Interviewer: The target is a DUF59 domain-containing protein from Chloroflexota: MAKINEAEVMDALHECYDPEIPVNIVDLGLVYNVDINDDEGKVHVTMTLTAIGCPMAGEVISEVEMRIGQVENVKQCTVEITYTPPWSPDRMTEDAKWELGMI

The starting minibinder is: SRRFRRLPAMQLRFVRRQFRRLARESPRLGREFAREFERLVREQLRAVERGDERAARRVMQELWRIVMAFADRLQ

Modelled complex:
Amino acid sequence: MAKINEAEVMDALHECYDPEIPVNIVDLGLVYNVDINDDEGKVHVTMTLTAIGCPMAGEVISEVEMRIGQVENVKQCTVEITYTPPWSPDRMTEDAKWELGMI
Amino acid sequence: SRRFRRLPAMQLRFVRRQFRRLARESPRLGREFAREFERLVREQLRAVERGDERAARRVMQELWRIVMAFADRLQ
């Protein structure tokens, strides 16, 4: 069975950015879960948003699907948006907190 | 620094986004925090205009402290 490289999936997610803030969605703490199914070639991403803006959701979802879909052996990527649990600034990495002026 | 100058506008946009998100959840608490938050926004703009990087950094930390205090009140 073809294996999906988890590190390449995470690298792809690090290339996905908020449309207004040049900080990637992983460092913003928006990615809650990544489920990789090697047997089916599927990646399922569970993530949240920090902003109220539609159409930002559609743009971010499309970018995630496109970039993960380019990872070797990925046949399908699906993205689920959830607000449970609610996002909190505490979820940001130290680098993101510094970039955004928290610390 | 070129990085610092570009960052203040971005930082301010993001922290204001978070304040607005919380204010939508509780308009009453949003009004309660609004005076102090907007005072700090004006202070940040002044610090950036005069090139006072240390003051601008401290004011951003205060803005985030307000957002986090607001979030704690919602829990």

Designer: All structures here are computed, and each outcome comes from comparing predicted interfaces, not from measurement.

Interviewer: Is the binder with M10->L, Q11->L and R57->D likely to gain or lose affinity?

Designer: Likely to lose a great deal. In the parent sequence, our best so far, M10 touches target I21 and P22, Q11 hydrogen-bonds to target E99's backbone, and R57 rests against target W98. Leucine's side chain cannot make that bond, but without a reliable placement for this candidate, the cause is uncertain.

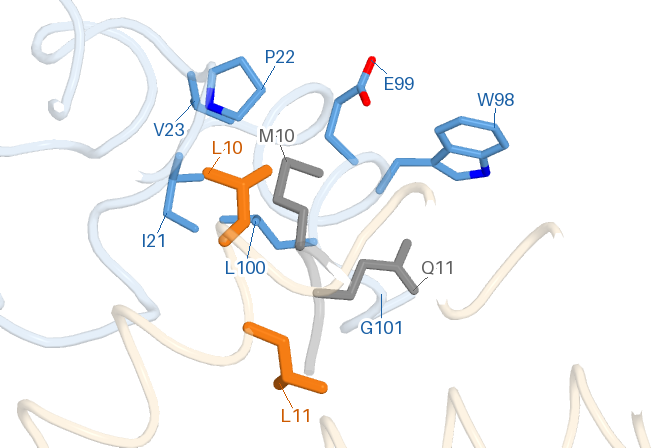
M10->L and Q11->L are overlaid on the parent pose, with old side chains gray, new ones orange and target residues, including I21, P22 and E99, blue. In every panel, a dashed line is a polar contact in that particular model; a bond that most other predictions lack is treated as absent in the text.

Interviewer: Do L7->K and R21->Q reduce affinity?

Designer: No, they are predicted to raise it, and both enter the parent sequence. On helix 1, L7 only grazes target E99, whereas positively charged lysine forms a salt bridge with it. Q21 trades arginine's faint contacts for a hydrogen bond to target T50's backbone and packing against target A51. Either replacement could be responsible.

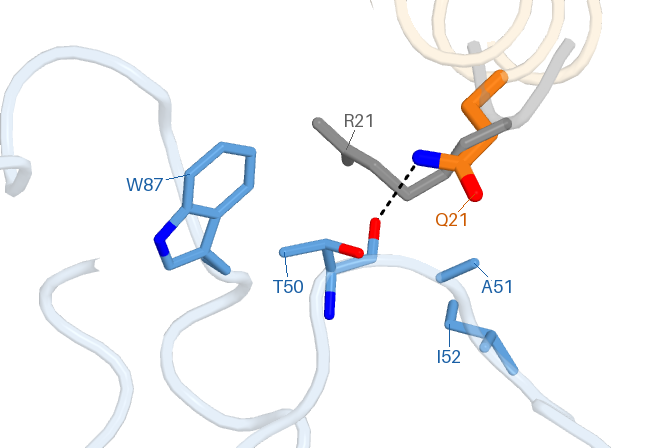
R21->Q appears beside target T50, A51, I52 and W87.

Interviewer: Can you tell me whether L45->R with I66->V improves or worsens binding?

Designer: Neither; the prediction looks neutral, so the parent sequence stands. These positions, on helices 2 and 3, make no lasting target contact before or after.

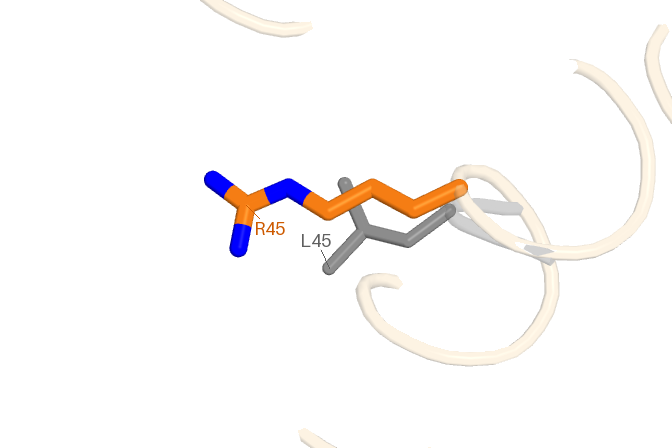
L45->R is shown with no target residue nearby.

Interviewer: Assess whether Q44->H with A71->I is likely to gain or lose affinity.

Designer: Likely to gain, and both are kept. On helix 3, the larger isoleucine reaches target P89, which alanine does not. That hydrophobic contact is a plausible cause, since position 44 stays off the interface, but neither replacement is tested alone.

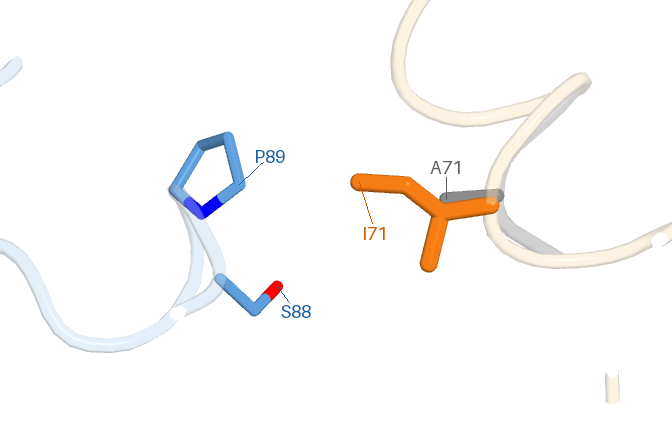
A71->I appears beside target S88 and P89.

Interviewer: Do F14->L, R17->P and I71->T reduce affinity?

Designer: Yes, predicted affinity falls sharply. L14 keeps most of phenylalanine's partners, but P17 loses arginine's salt bridge to target E20 and hydrogen bond to target T50, and may distort helix 1. T71 also lets go of target P89.

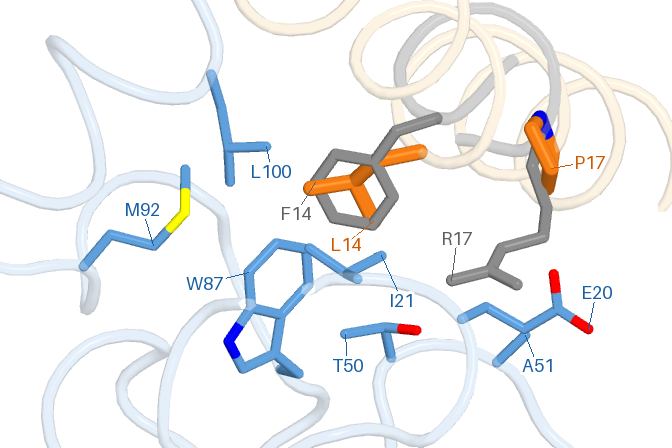
F14->L and R17->P appear with target E20, I21, T50 and W87.

Interviewer: Do R3->L, Q18->R and I71->V improve or worsen binding?

Designer: They worsen modelled binding greatly. Binder position 18 exchanges a hydrogen bond to target T50's backbone for packing against target W87, and the shorter V71 loses target P89. Position 3 has no regular partner either way.

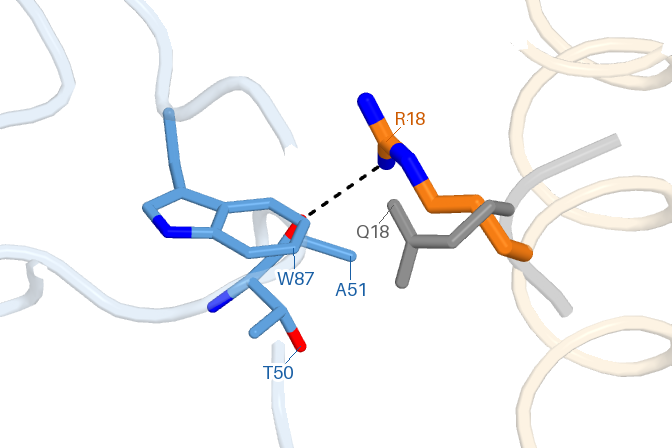
Q18->R appears with target T50, A51 and W87.

Interviewer: Is the candidate with M60->H and W64->I likely to gain or lose affinity?

Designer: Likely to lose heavily, and its position on the target becomes uncertain. In the parent sequence, M60 lies against target G101, while W64 contacts target P89 and M102 and hydrogen-bonds to target L100's backbone. Isoleucine lacks tryptophan's broad ring and hydrogen-bond donor, which may contribute.

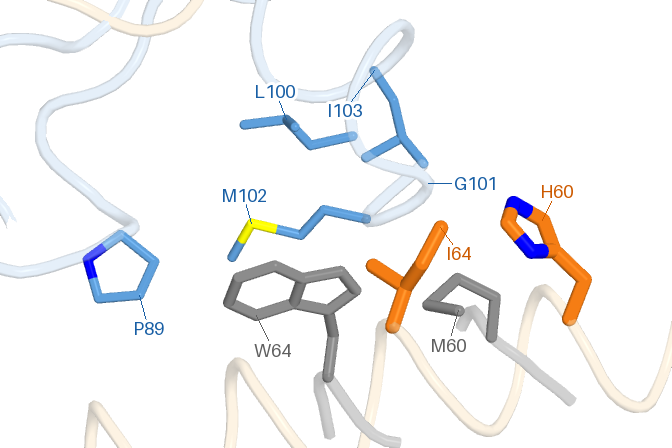
W64->I and M60->H are overlaid on the parent pose near target P89, L100, G101 and M102.

Interviewer: Do F4->Y, R6->Y and Q61->W reduce affinity?

Designer: Yes, a large drop is predicted, with no dependable binding arrangement. Of these binder residues, only Q61 normally contacts the target, at I103. Tryptophan might be too bulky there, though the tyrosines could also matter.

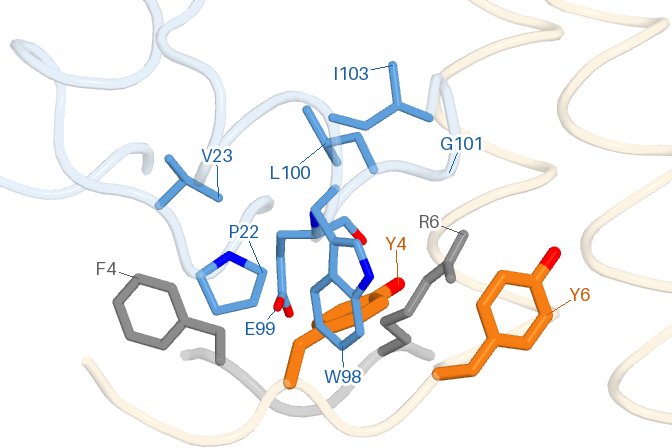
F4->Y and R6->Y are overlaid on the parent pose near target P22, W98 and E99.

Interviewer: Can you tell me whether R5->K with R6->P improves or worsens binding?

Designer: It worsens predicted binding. K5 newly touches target W98, and P6 meets target P22 and E99, but binder M10 loses target L100. Proline may reshape the start of helix 1, so new contacts need not mean a better fit.

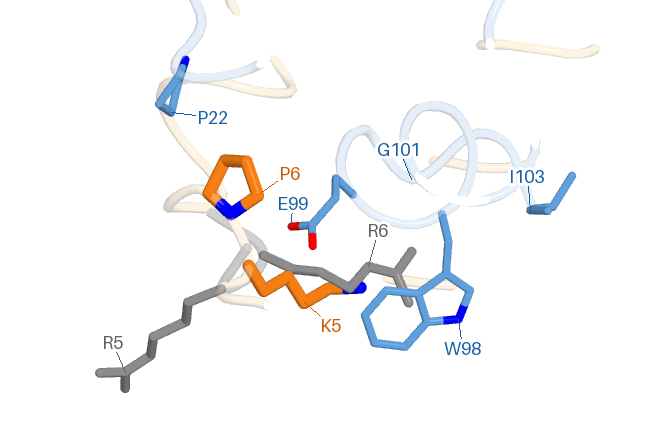
R6->P and R5->K appear with target P22, W98 and E99.

Interviewer: Assess whether M10->K with Q21->Y is likely to gain or lose affinity.

Designer: Likely to lose. Binder M10 nestles against target I21, P22 and L100, a hydrophobic patch that charged lysine all but abandons. Y21 still touches target A51 but lacks glutamine's hydrogen bonds to the target backbone at T50 and I52.

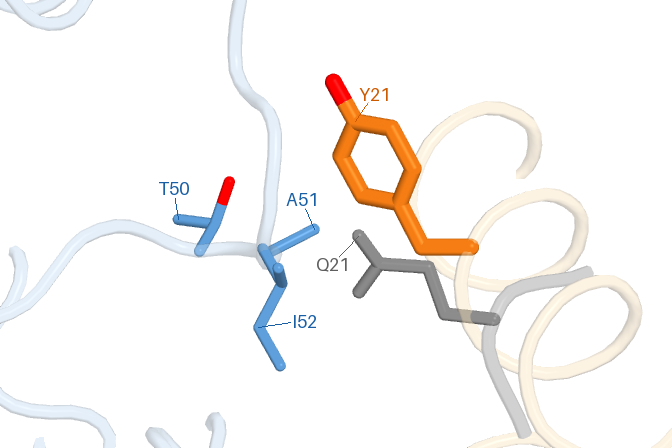
Q21->Y appears beside target T50, A51 and I52.

Interviewer: Do Q21->R, M68->E and I71->R reduce affinity?

Designer: Yes, computed affinity drops steeply. R21 keeps the bond to target T50, but E68 loses methionine's packing against target P89, D90 and M102, and R71 only skims that area. Binder Q18 and W64 also lose their bonds to the target backbone. Charges seem poorly suited to covering target P89.

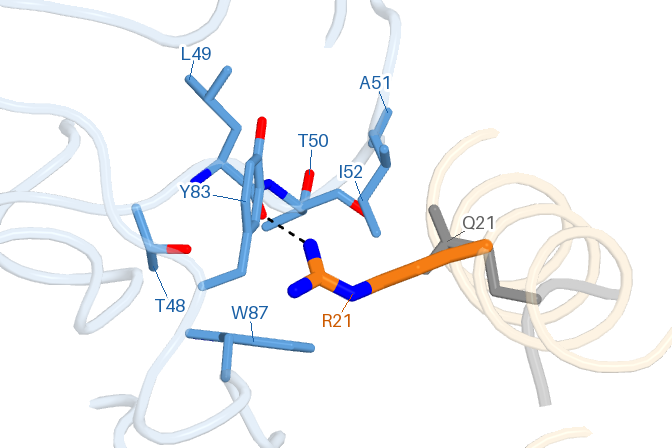
Q21->R appears with target T50, A51, I52 and W87.

Interviewer: Do F4->I, R17->M and I71->V improve or worsen binding?

Designer: They are expected to worsen it. Uncharged M17 cannot form a salt bridge with target E20, although binder R13 takes up that pairing. V71 merely brushes target P89, again suggesting valine is too short. Position 4 remains off the interface.

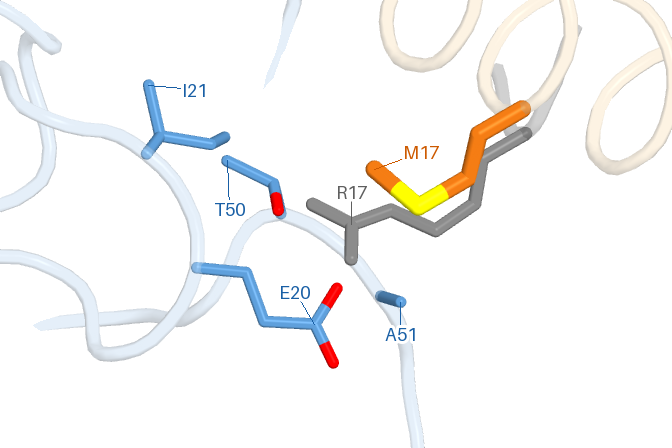
R17->M appears with target E20, I21, T50 and A51.

Interviewer: Is the candidate with P8->S, R24->A and A34->S likely to gain or lose affinity?

Designer: Likely to gain, and it becomes the parent sequence. None of these positions consistently touches the target before or after, so the contacts do not explain the gain.

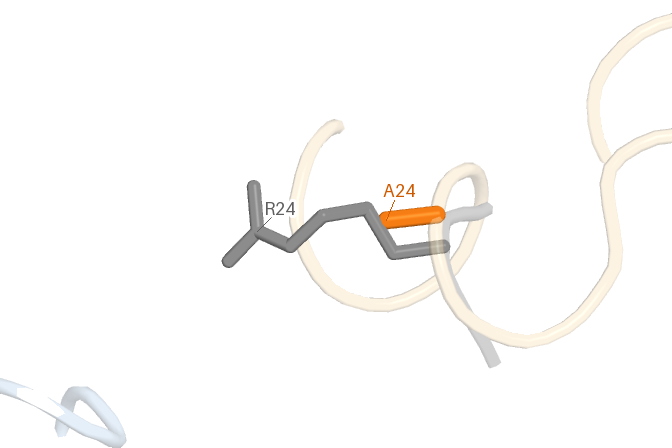
R24->A is shown with no target residue close enough to draw.

Interviewer: Do F14->R and R17->K reduce affinity?

Designer: Yes, the predicted loss is large, and no trustworthy pose emerges. Binder F14 sits among target I21, T50, W87 and L100, mostly hydrophobic surroundings where arginine's charge is probably costly. K17 preserves a positive charge, but its own effect is unknown.

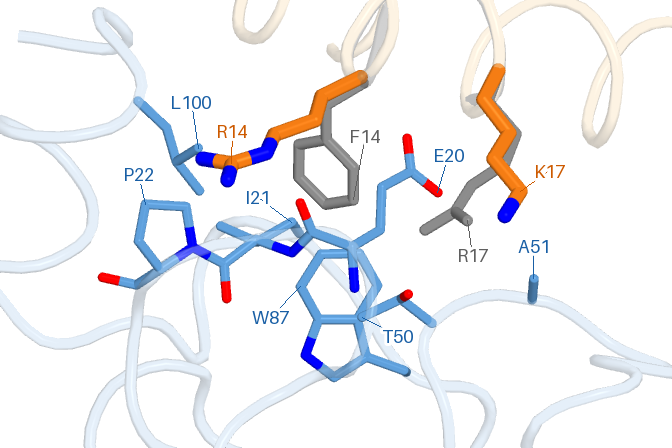
F14->R and R17->K are overlaid on the parent pose near target E20, I21, W87 and L100.

Interviewer: Can you tell me whether Q11->K with F14->I improves or worsens binding?

Designer: It worsens modelled binding. K11 stays against target L100 but loses the hydrogen bond to target E99's backbone. I14 retains only target I21, suggesting that a smaller, branched side chain cannot fill the ring's space.

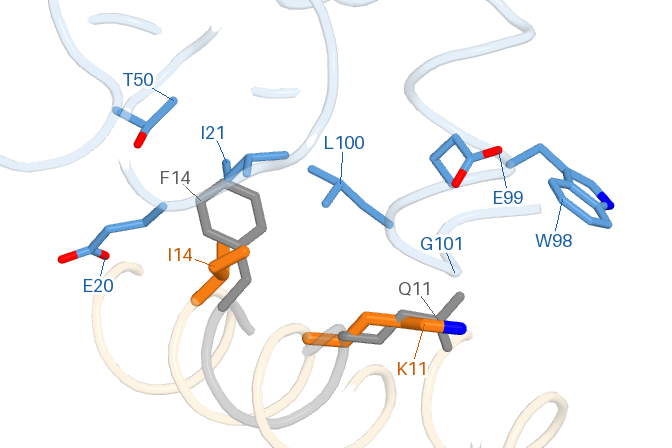
F14->I and Q11->K appear with target I21, T50, E99 and L100.

Interviewer: Are R20->E, Q21->F and M60->L likely to bring a gain or loss of affinity?

Designer: Likely a loss. F21 lies against target A51 and I52, but binder positions 18 and 21 both lose their hydrogen bonds to target T50's backbone. That seems the likeliest cause, since L60 still touches target G101 and position 20 has no stable target partner.

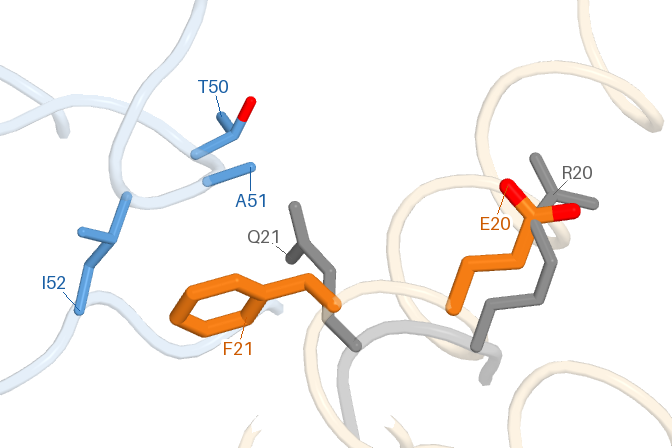
Q21->F and R20->E appear with target T50, A51 and I52.

Interviewer: Which design comes out best overall?

Designer: The one carrying L7->K, P8->S, R21->Q, R24->A, A34->S, Q44->H and A71->I. It is predicted to bind far better than the start, with a confidently modelled interface.

Its sequence is: SRRFRRKSAMQLRFVRRQFRQLAAESPRLGREFSREFERLVREHLRAVERGDERAARRVMQELWRIVMAFIDRLQ

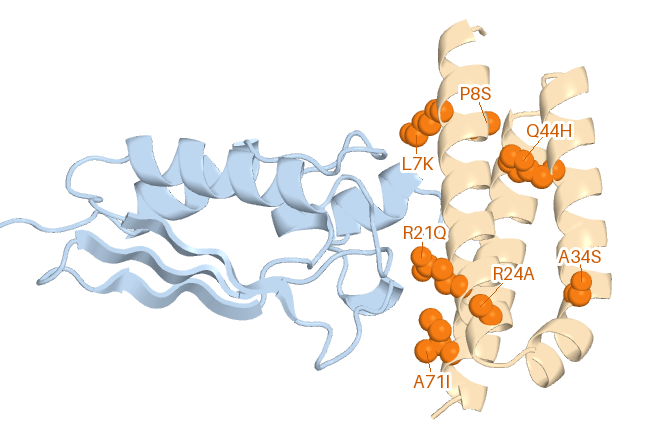
The final complex shows the target in pale blue and the binder in pale orange, with side chains that differ from the start as orange spheres.

Interviewer: What does this target want from a binder?

Designer: Replacements come in groups here, so individual preferences are inferences. On binder helix 1, the predictions favor hydrophobic M10 and aromatic F14 against the target patch formed by I21, P22, W87 and L100. Around them, they favor positive K7 and R17 opposite target E99 and E20, and glutamines that hydrogen-bond to the target backbone: Q11 to E99, and Q18 and Q21 to T50.

On binder helix 3, they favor large hydrophobic side chains, W64, M68 and I71, over target P89, with binder M60 and Q61 against target G101 and I103.

They argue against charges at binder positions 10, 14, 68 and 71, smaller side chains at 14, 64 and 71, aromatic rings at 21, and proline at 6 or 17.